Student: What surface does this minibinder cover on its target, the Fido domain-containing protein from Poribacteria bacterium?

The target sequence is: MENVRQHIRYLTIENILVVAEDHVGNYEIIKESQLHYLIEAVGAKFGDTELFPTLFQKAAVYAHHIITGHVFLDGNKRIGMHSALLFLALNDCSFQSDINDSIIELGLKIANGSMTDIDAIADHIQQWVLT

The 85-residue starting binder is: MNEKLKKKLLERMRKRLKGLPESTQEISLEVIDKGLDGYGDEDSEDTNNFILSKGKIEIIQYFRKTGNLSEEEFDNLVDVAYKPF

Predicted structure:
Amino acid sequence: MENVRQHIRYLTIENILVVAEDHVGNYEIIKESQLHYLIEAVGAKFGDTELFPTLFQKAAVYAHHIITGHVFLDGNKRIGMHSALLFLALNDCSFQSDINDSIIELGLKIANGSMTDIDAIADHIQQWVLT
Amino acid sequence: MNEKLKKKLLERMRKRLKGLPESTQEISLEVIDKGLDGYGDEDSEDTNNFILSKGKIEIIQYFRKTGNLSEEEFDNLVDVAYKPF
Repeated sequence: MENVRQHIRYLTIENILVVAEDHVGNYEIIKESQLHYLIEAVGAKFGDTELFPTLFQKAAVYAHHIITGHVFLDGNKRIGMHSALLFLALNDCSFQSDINDSIIELGLKIANGSMTDIDAIADHIQQWVLT
Repeated sequence: MNEKLKKKLLERMRKRLKGLPESTQEISLEVIDKGLDGYGDEDSEDTNNFILSKGKIEIIQYFRKTGNLSEEEFDNLVDVAYKPF
């Protein structure tokens, strides 16, 4: 257990919009309020306790919220999953090779409702990270 | 990955990295070139965009891990790569 608080680099809305452009080009936002909510929610605290204390829970929030909030007209799975990956990369995580199918599969499970629990999503994402 | 597809994807990545210093672009393209060896020959827009989006993330990871950029230069890399303005 770490004894020192880590400086965490959060995504901006602009970061997420570039991920959207990378995947769909002509993206269209249909629920812009969900982007604004997401930016505030990922680092949210209740008292002194973060709602999502680990990097992997925070990554899971980015993925889950973009996918289930139907933020974009198209590409929500890809945009959500790659936003989660970008967040981890900005916070010094490296990924195993051969995770591409796992990324796609997790995005599908989130989108179809078979995986909704943030902790479960975070546990899957954590398996991709080199220690 | 066949050489024709690899060349196509490297050119697309160069466009996505436009605005970075030339030396940073060249190092980034070398990172992508090596990573493309891990993919097959499928040439579809969805697959290509997945590869390139993940490739841009791998560039971030490379520069963070190696420490080749100052913090200001790293922030500029992220700004150019992930900020539309």

Tutor: It covers a mostly helical surface, where the target's nonpolar V18, V19, L85, L86, A89 and L90 lie among polar residues such as D22, H23, R78, H82 and N100. The binder meets it mainly with helices 3 and 4. All structures and binding effects here are computed, not measured. Each mutant is compared with the reference, the best design so far.

Student: What does K to R at binder position 54 do?

Tutor: Predicted affinity increases, and this mutant becomes the reference. On helix 3, lysine lies against the target's I99, N100 and I103. Arginine instead meets H82 and hydrogen-bonds to N100, which may suit its broad, donor-rich tip.

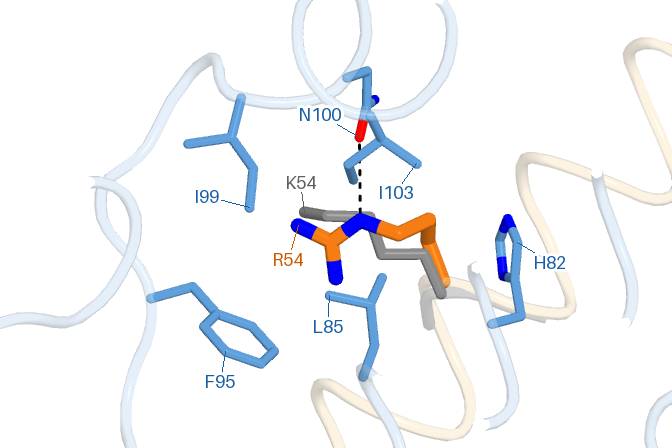
K to R at position 54 near target H82 and N100, with the old side chain gray, the new one orange and target residues blue. Throughout, dashed lines are the polar contacts of just the one model drawn; the text follows the consensus of the predictions, so the two can differ.

Student: And D to E at position 46?

Tutor: It increases predicted affinity, so it joins R54 in the reference. The aspartate on helix 3 only grazes target R78, whereas glutamate rests against it and forms a salt bridge. The extra methylene probably supplies the reach.

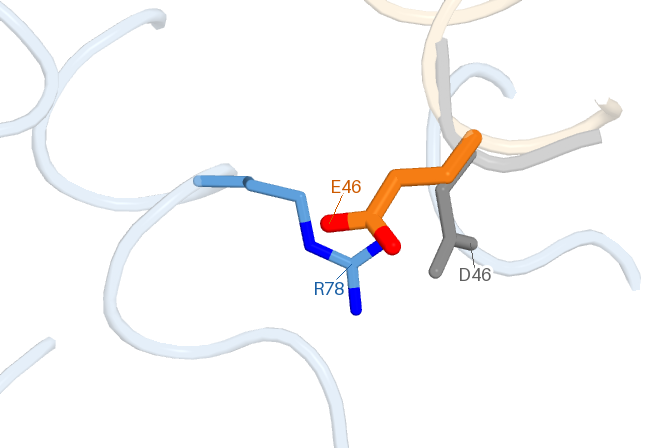
D to E at position 46, beside target R78.

Student: What about F to L at position 50?

Tutor: Predicted affinity decreases, so F50 stays. Its ring extends from helix 3 over the target's H82, N100 and I104, while leucine merely brushes H23 and H82. Hydrogen bonds from binder Y39 and N49 also disappear, suggesting that the ring helps seat this region.

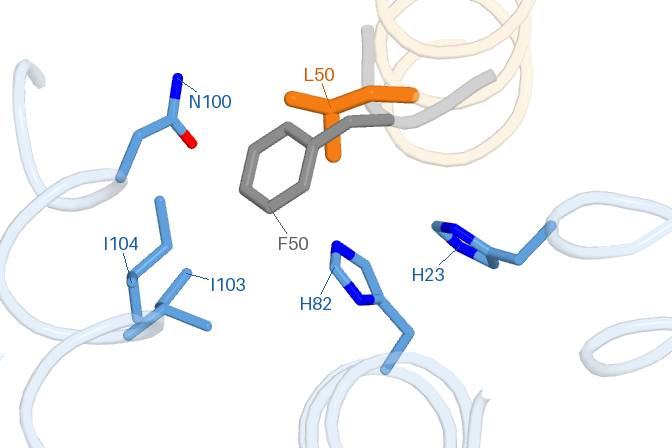
F to L at position 50, near target H82, N100 and I104.

Student: How does F to L at position 74 compare?

Tutor: This mutation also decreases predicted affinity. F74 on helix 4 touches target L90, but leucine keeps no lasting target contact. It is presumably too short to span the gap.

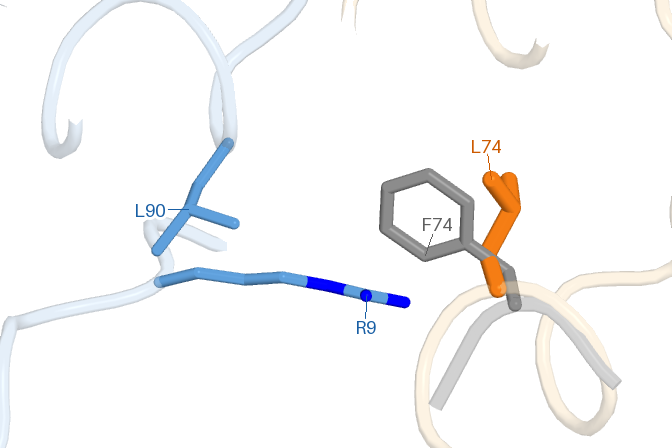
F to L at position 74, with target R9 and L90.

Student: What happens with Y to I at position 82?

Tutor: There is a large decrease in predicted affinity. The helix 4 tyrosine covers the target's V18, V19 and L86, and the mutant cannot be placed reliably on the target. A compact, branched side chain probably cannot replace that broad aromatic surface.

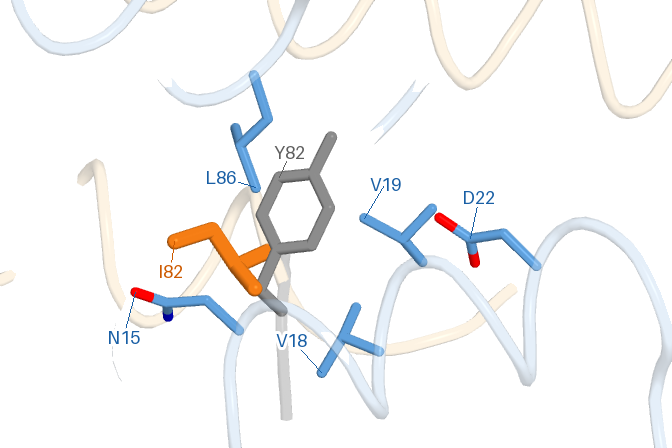
Y to I at position 82, near target V18, V19 and L86.

Student: And R to P at position 54 with D to L at position 75?

Tutor: Predicted affinity decreases sharply, and the binding arrangement becomes uncertain. Proline may distort helix 3 while removing the hydrogen bond to target N100. Leucine on helix 4 cannot keep aspartate's salt bridge with target R9. Either could be responsible.

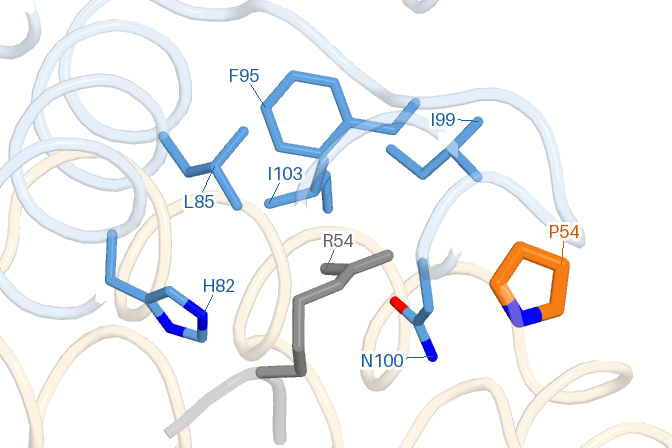
R to P at position 54 near target H82 and N100, with the mutant overlaid on the earlier design's pose.

Student: What about R to K at position 16 with I to V at position 57?

Tutor: Together they decrease predicted affinity. On helix 1, lysine keeps the salt bridge to target D22 but loses the one to E21. On helix 3, the smaller valine retains target L85 but trades L86 for F95. Their separate costs are unknown.

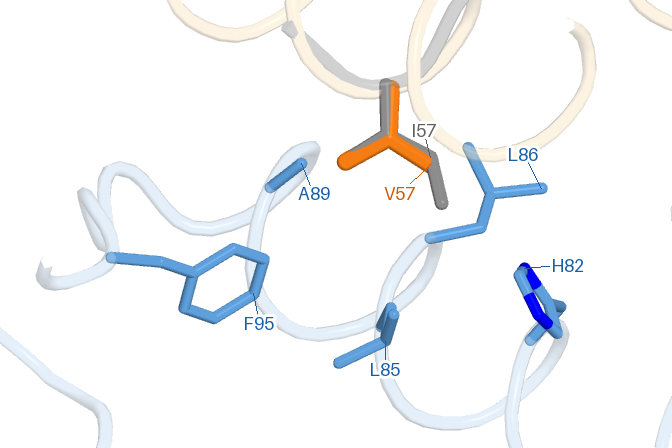
I to V at position 57, near target L85, L86 and F95.

Student: How about S to D at position 53 with R to L at position 64?

Tutor: A steep decrease in predicted affinity follows, with no dependable model of the complex. Both sit on helix 3. S53 hydrogen-bonds to target H23 and H82, where aspartate may be too bulky. R64 pairs with target D92 and bonds to the L90 backbone, which leucine's side chain cannot do.

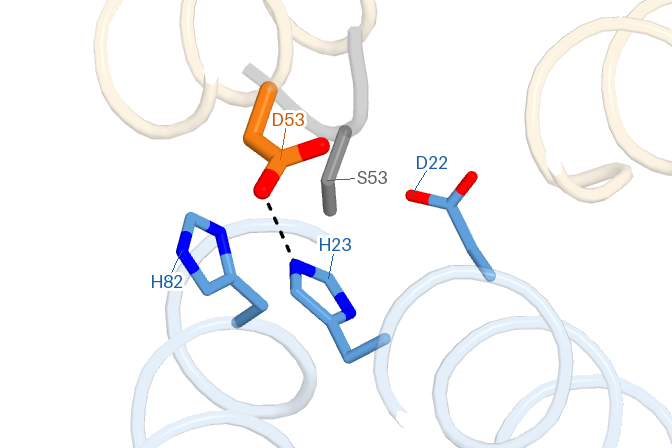
S to D at position 53, with target D22, H23 and H82.

Student: And R to W at position 54 with F to Q at position 85?

Tutor: Predicted affinity decreases. Tryptophan keeps the bond to target N100 and adds L85 and F95, but binder Y39 and N49 lose their hydrogen bonds, perhaps displaced by its bulk. At the binder's tail, Q85 loses the backbone hydrogen bond that F85 makes to target E21. This pair alone cannot separate the effects.

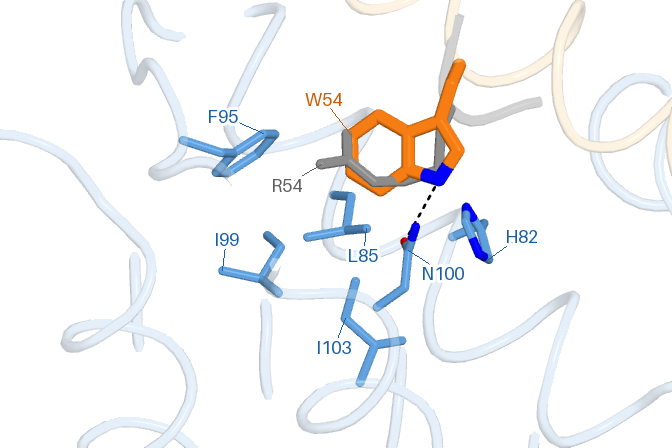
R to W at position 54, near target L85, F95 and N100.

Student: What comes of N to P at position 49 with I to R at position 57?

Tutor: The pair greatly decreases predicted affinity and leaves the binder's placement unresolved. N49 touches target D22 and bonds to the H23 backbone, and proline could disturb both these contacts and helix 3. Arginine would bring a charge against the nonpolar target residues L85 and L86.

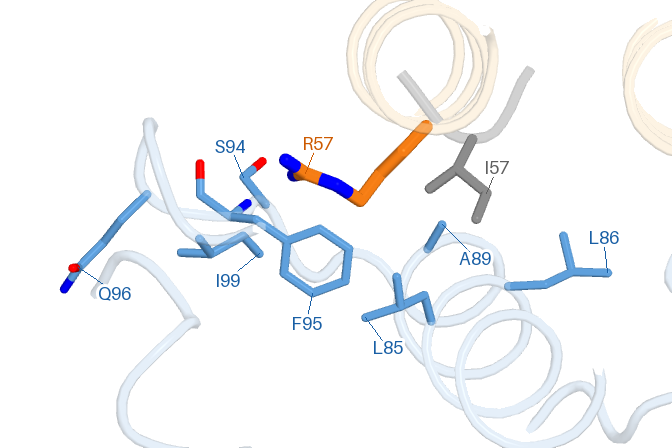
I to R at position 57 near target L85 and L86, with the mutant overlaid on the earlier design's pose.

Student: What about I to M at position 57?

Tutor: Predicted affinity decreases markedly. Methionine still meets target L85 and L86 and adds A89, yet binder E46 loses its salt bridge to target R78, and binder Y39 its bond to target N100. Isoleucine's size and branched shape may hold the helix in a way that hydrophobicity alone cannot.

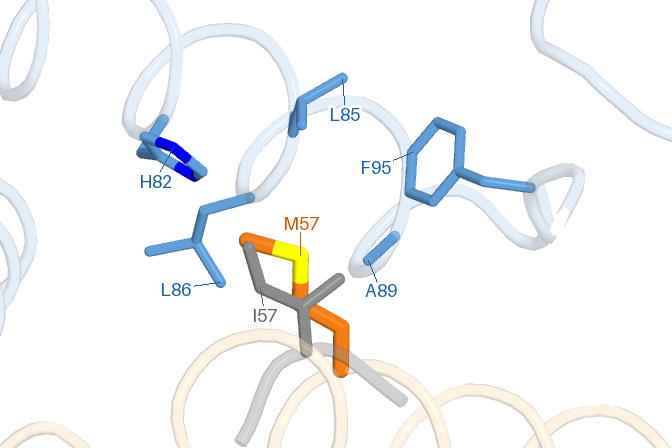
I to M at position 57, near target L85, L86 and A89.

Student: And I to V at position 32 with F to Q at position 85?

Tutor: Here predicted affinity increases, and both mutations enter the reference. Position 32 on helix 2 has no consistent target contact either way, and Q85 gives up the backbone bond to target E21. Binder R64 no longer sits near the like-charged target R9, which might help, but the contacts do not clearly explain the gain.

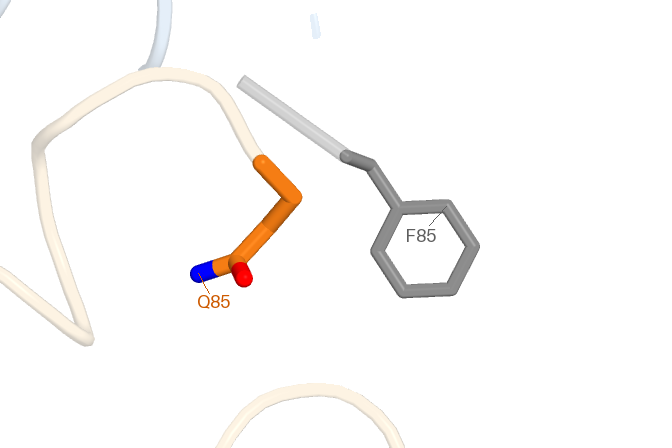
F to Q at position 85, with the old binder overlaid on the new pose and no target residue near enough to draw.

Student: How about I to R at position 57 with A to G at position 81?

Tutor: Predicted affinity decreases steeply, and no trustworthy binding arrangement emerges. Arginine again puts a charge where isoleucine meets target L85 and L86. A81 only skims target V18, but glycine could loosen helix 4, so neither mutation can take sole blame.

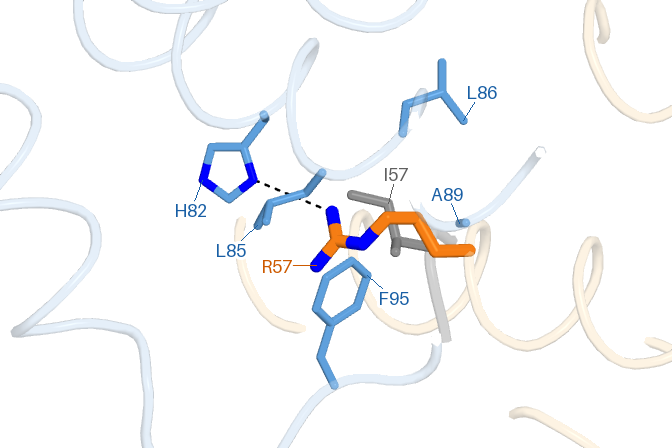
I to R at position 57, near target L85, L86 and A89.

Student: What does I to V at position 60 do?

Tutor: Predicted affinity is essentially unchanged, so the reference keeps I60. Both side chains reach target A89 from helix 3, and valine also meets L90. This spot seems to tolerate a smaller nonpolar group.

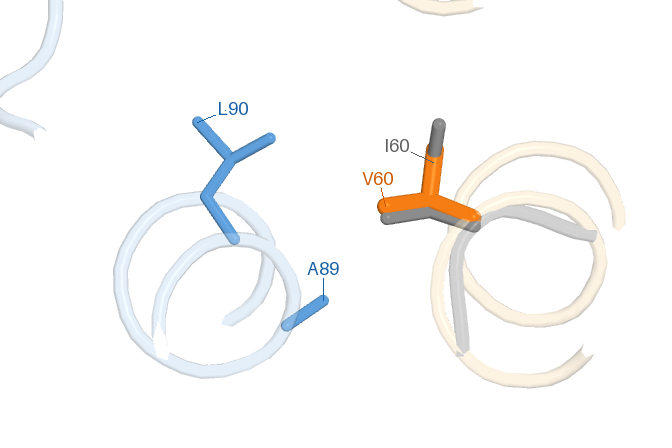
I to V at position 60, with target A89 and L90.

Student: And R to M at position 16 with R to K at position 54?

Tutor: Predicted affinity holds about level, and the reference stays. Position 16 only grazes the target, at V18 before and D22 after. Lysine trades target H82 for L85 and I103 but this time bonds to N100, which may explain why the pair is tolerated.

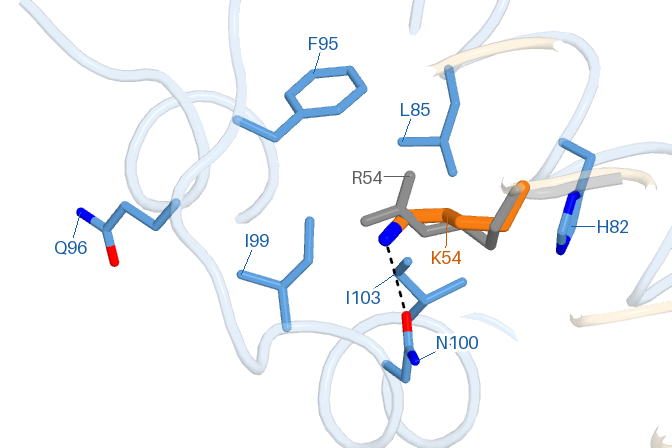
R to K at position 54, near target H82, L85, N100 and I103.

Student: What happens with K to R at position 56?

Tutor: It greatly decreases predicted affinity, although the salt bridge from helix 3 to target D22 survives. Binder N49 and S53 lose hydrogen bonds to target H23 and H82, respectively, and gain contacts with D22, while binder F50 leaves target I104. The larger tip may push the helix out of position.

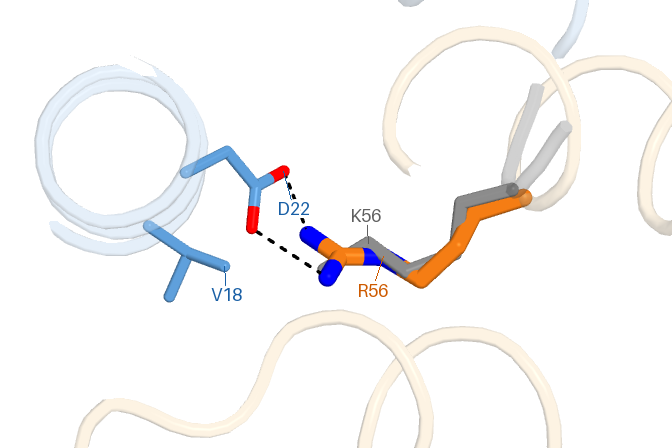
K to R at position 56, with target V18 and D22.

Student: What about Q to L at position 61?

Tutor: Predicted affinity decreases. Leucine still lies against target A89 and F95 from helix 3, but cannot make glutamine's hydrogen bond to the C93 backbone. That polar anchor probably matters.

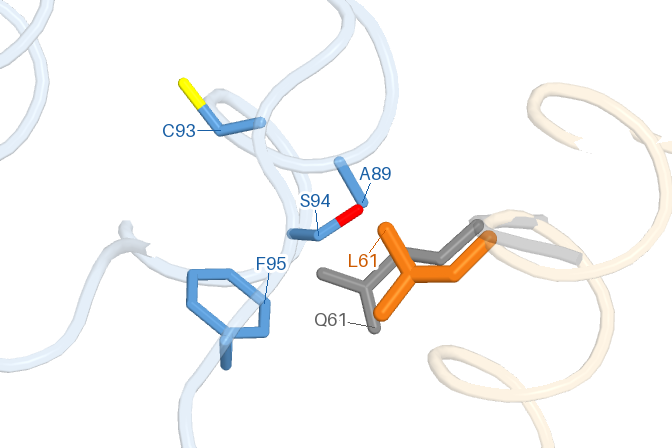
Q to L at position 61, near target A89, C93 and F95.

Student: And R to W at position 54 on its own?

Tutor: A large decrease in predicted affinity results. Tryptophan keeps target H82 and N100 and adds L85, F95 and I103. Again, binder Y39 and N49 lose their hydrogen bonds, and E46 no longer rests against target R78. The bulky ring seems to gain contact at its neighbors' expense.

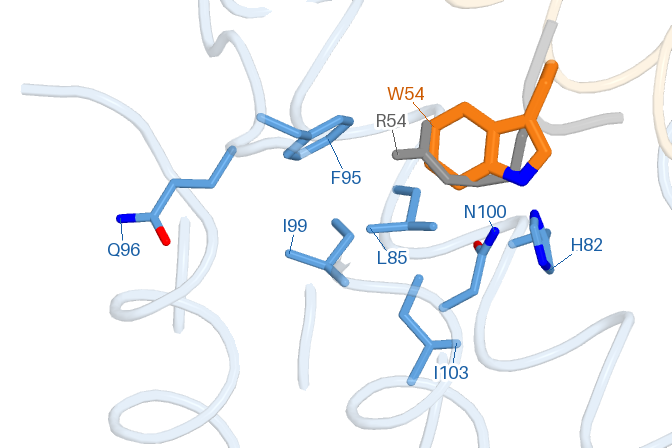
R to W at position 54, near target L85, F95, N100 and I103.

Student: Which design ranks best overall?

Tutor: The one carrying V32, E46, R54 and Q85. Its predicted affinity is far above the start's, and its interface is modelled with confidence.

Its sequence is: MNEKLKKKLLERMRKRLKGLPESTQEISLEVVDKGLDGYGDEDSEETNNFILSRGKIEIIQYFRKTGNLSEEEFDNLVDVAYKPQ

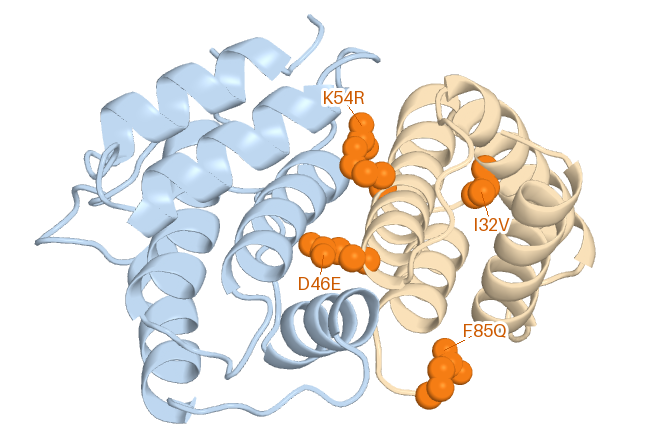
The whole final complex, with the target pale blue, the binder pale orange and side chains that differ from the start as orange spheres.

Student: So what does this target want from a binder?

Tutor: The predictions favor a closely fitted nonpolar core: isoleucine at binder position 57 against target L85 and L86, and aromatic rings at 50, 74 and 82, over target H82 and I104, L90, and V18, V19 and L86, respectively. Position 60 accepts isoleucine or valine.

Around that core, they favor glutamate at 46 for target R78, arginine or perhaps lysine at 54 for target N100, lysine at 56 for target D22, and glutamine at 61 for the target's C93 backbone. Binder N49, S53, R64 and D75 also seem worth keeping, though each is changed only as part of a pair.

The predictions disfavor tryptophan at 54, arginine at 56, methionine at 57, leucine at 61 and smaller aliphatic groups in place of those rings. Proline in helix 3 and a charge at 57 are probably best avoided too.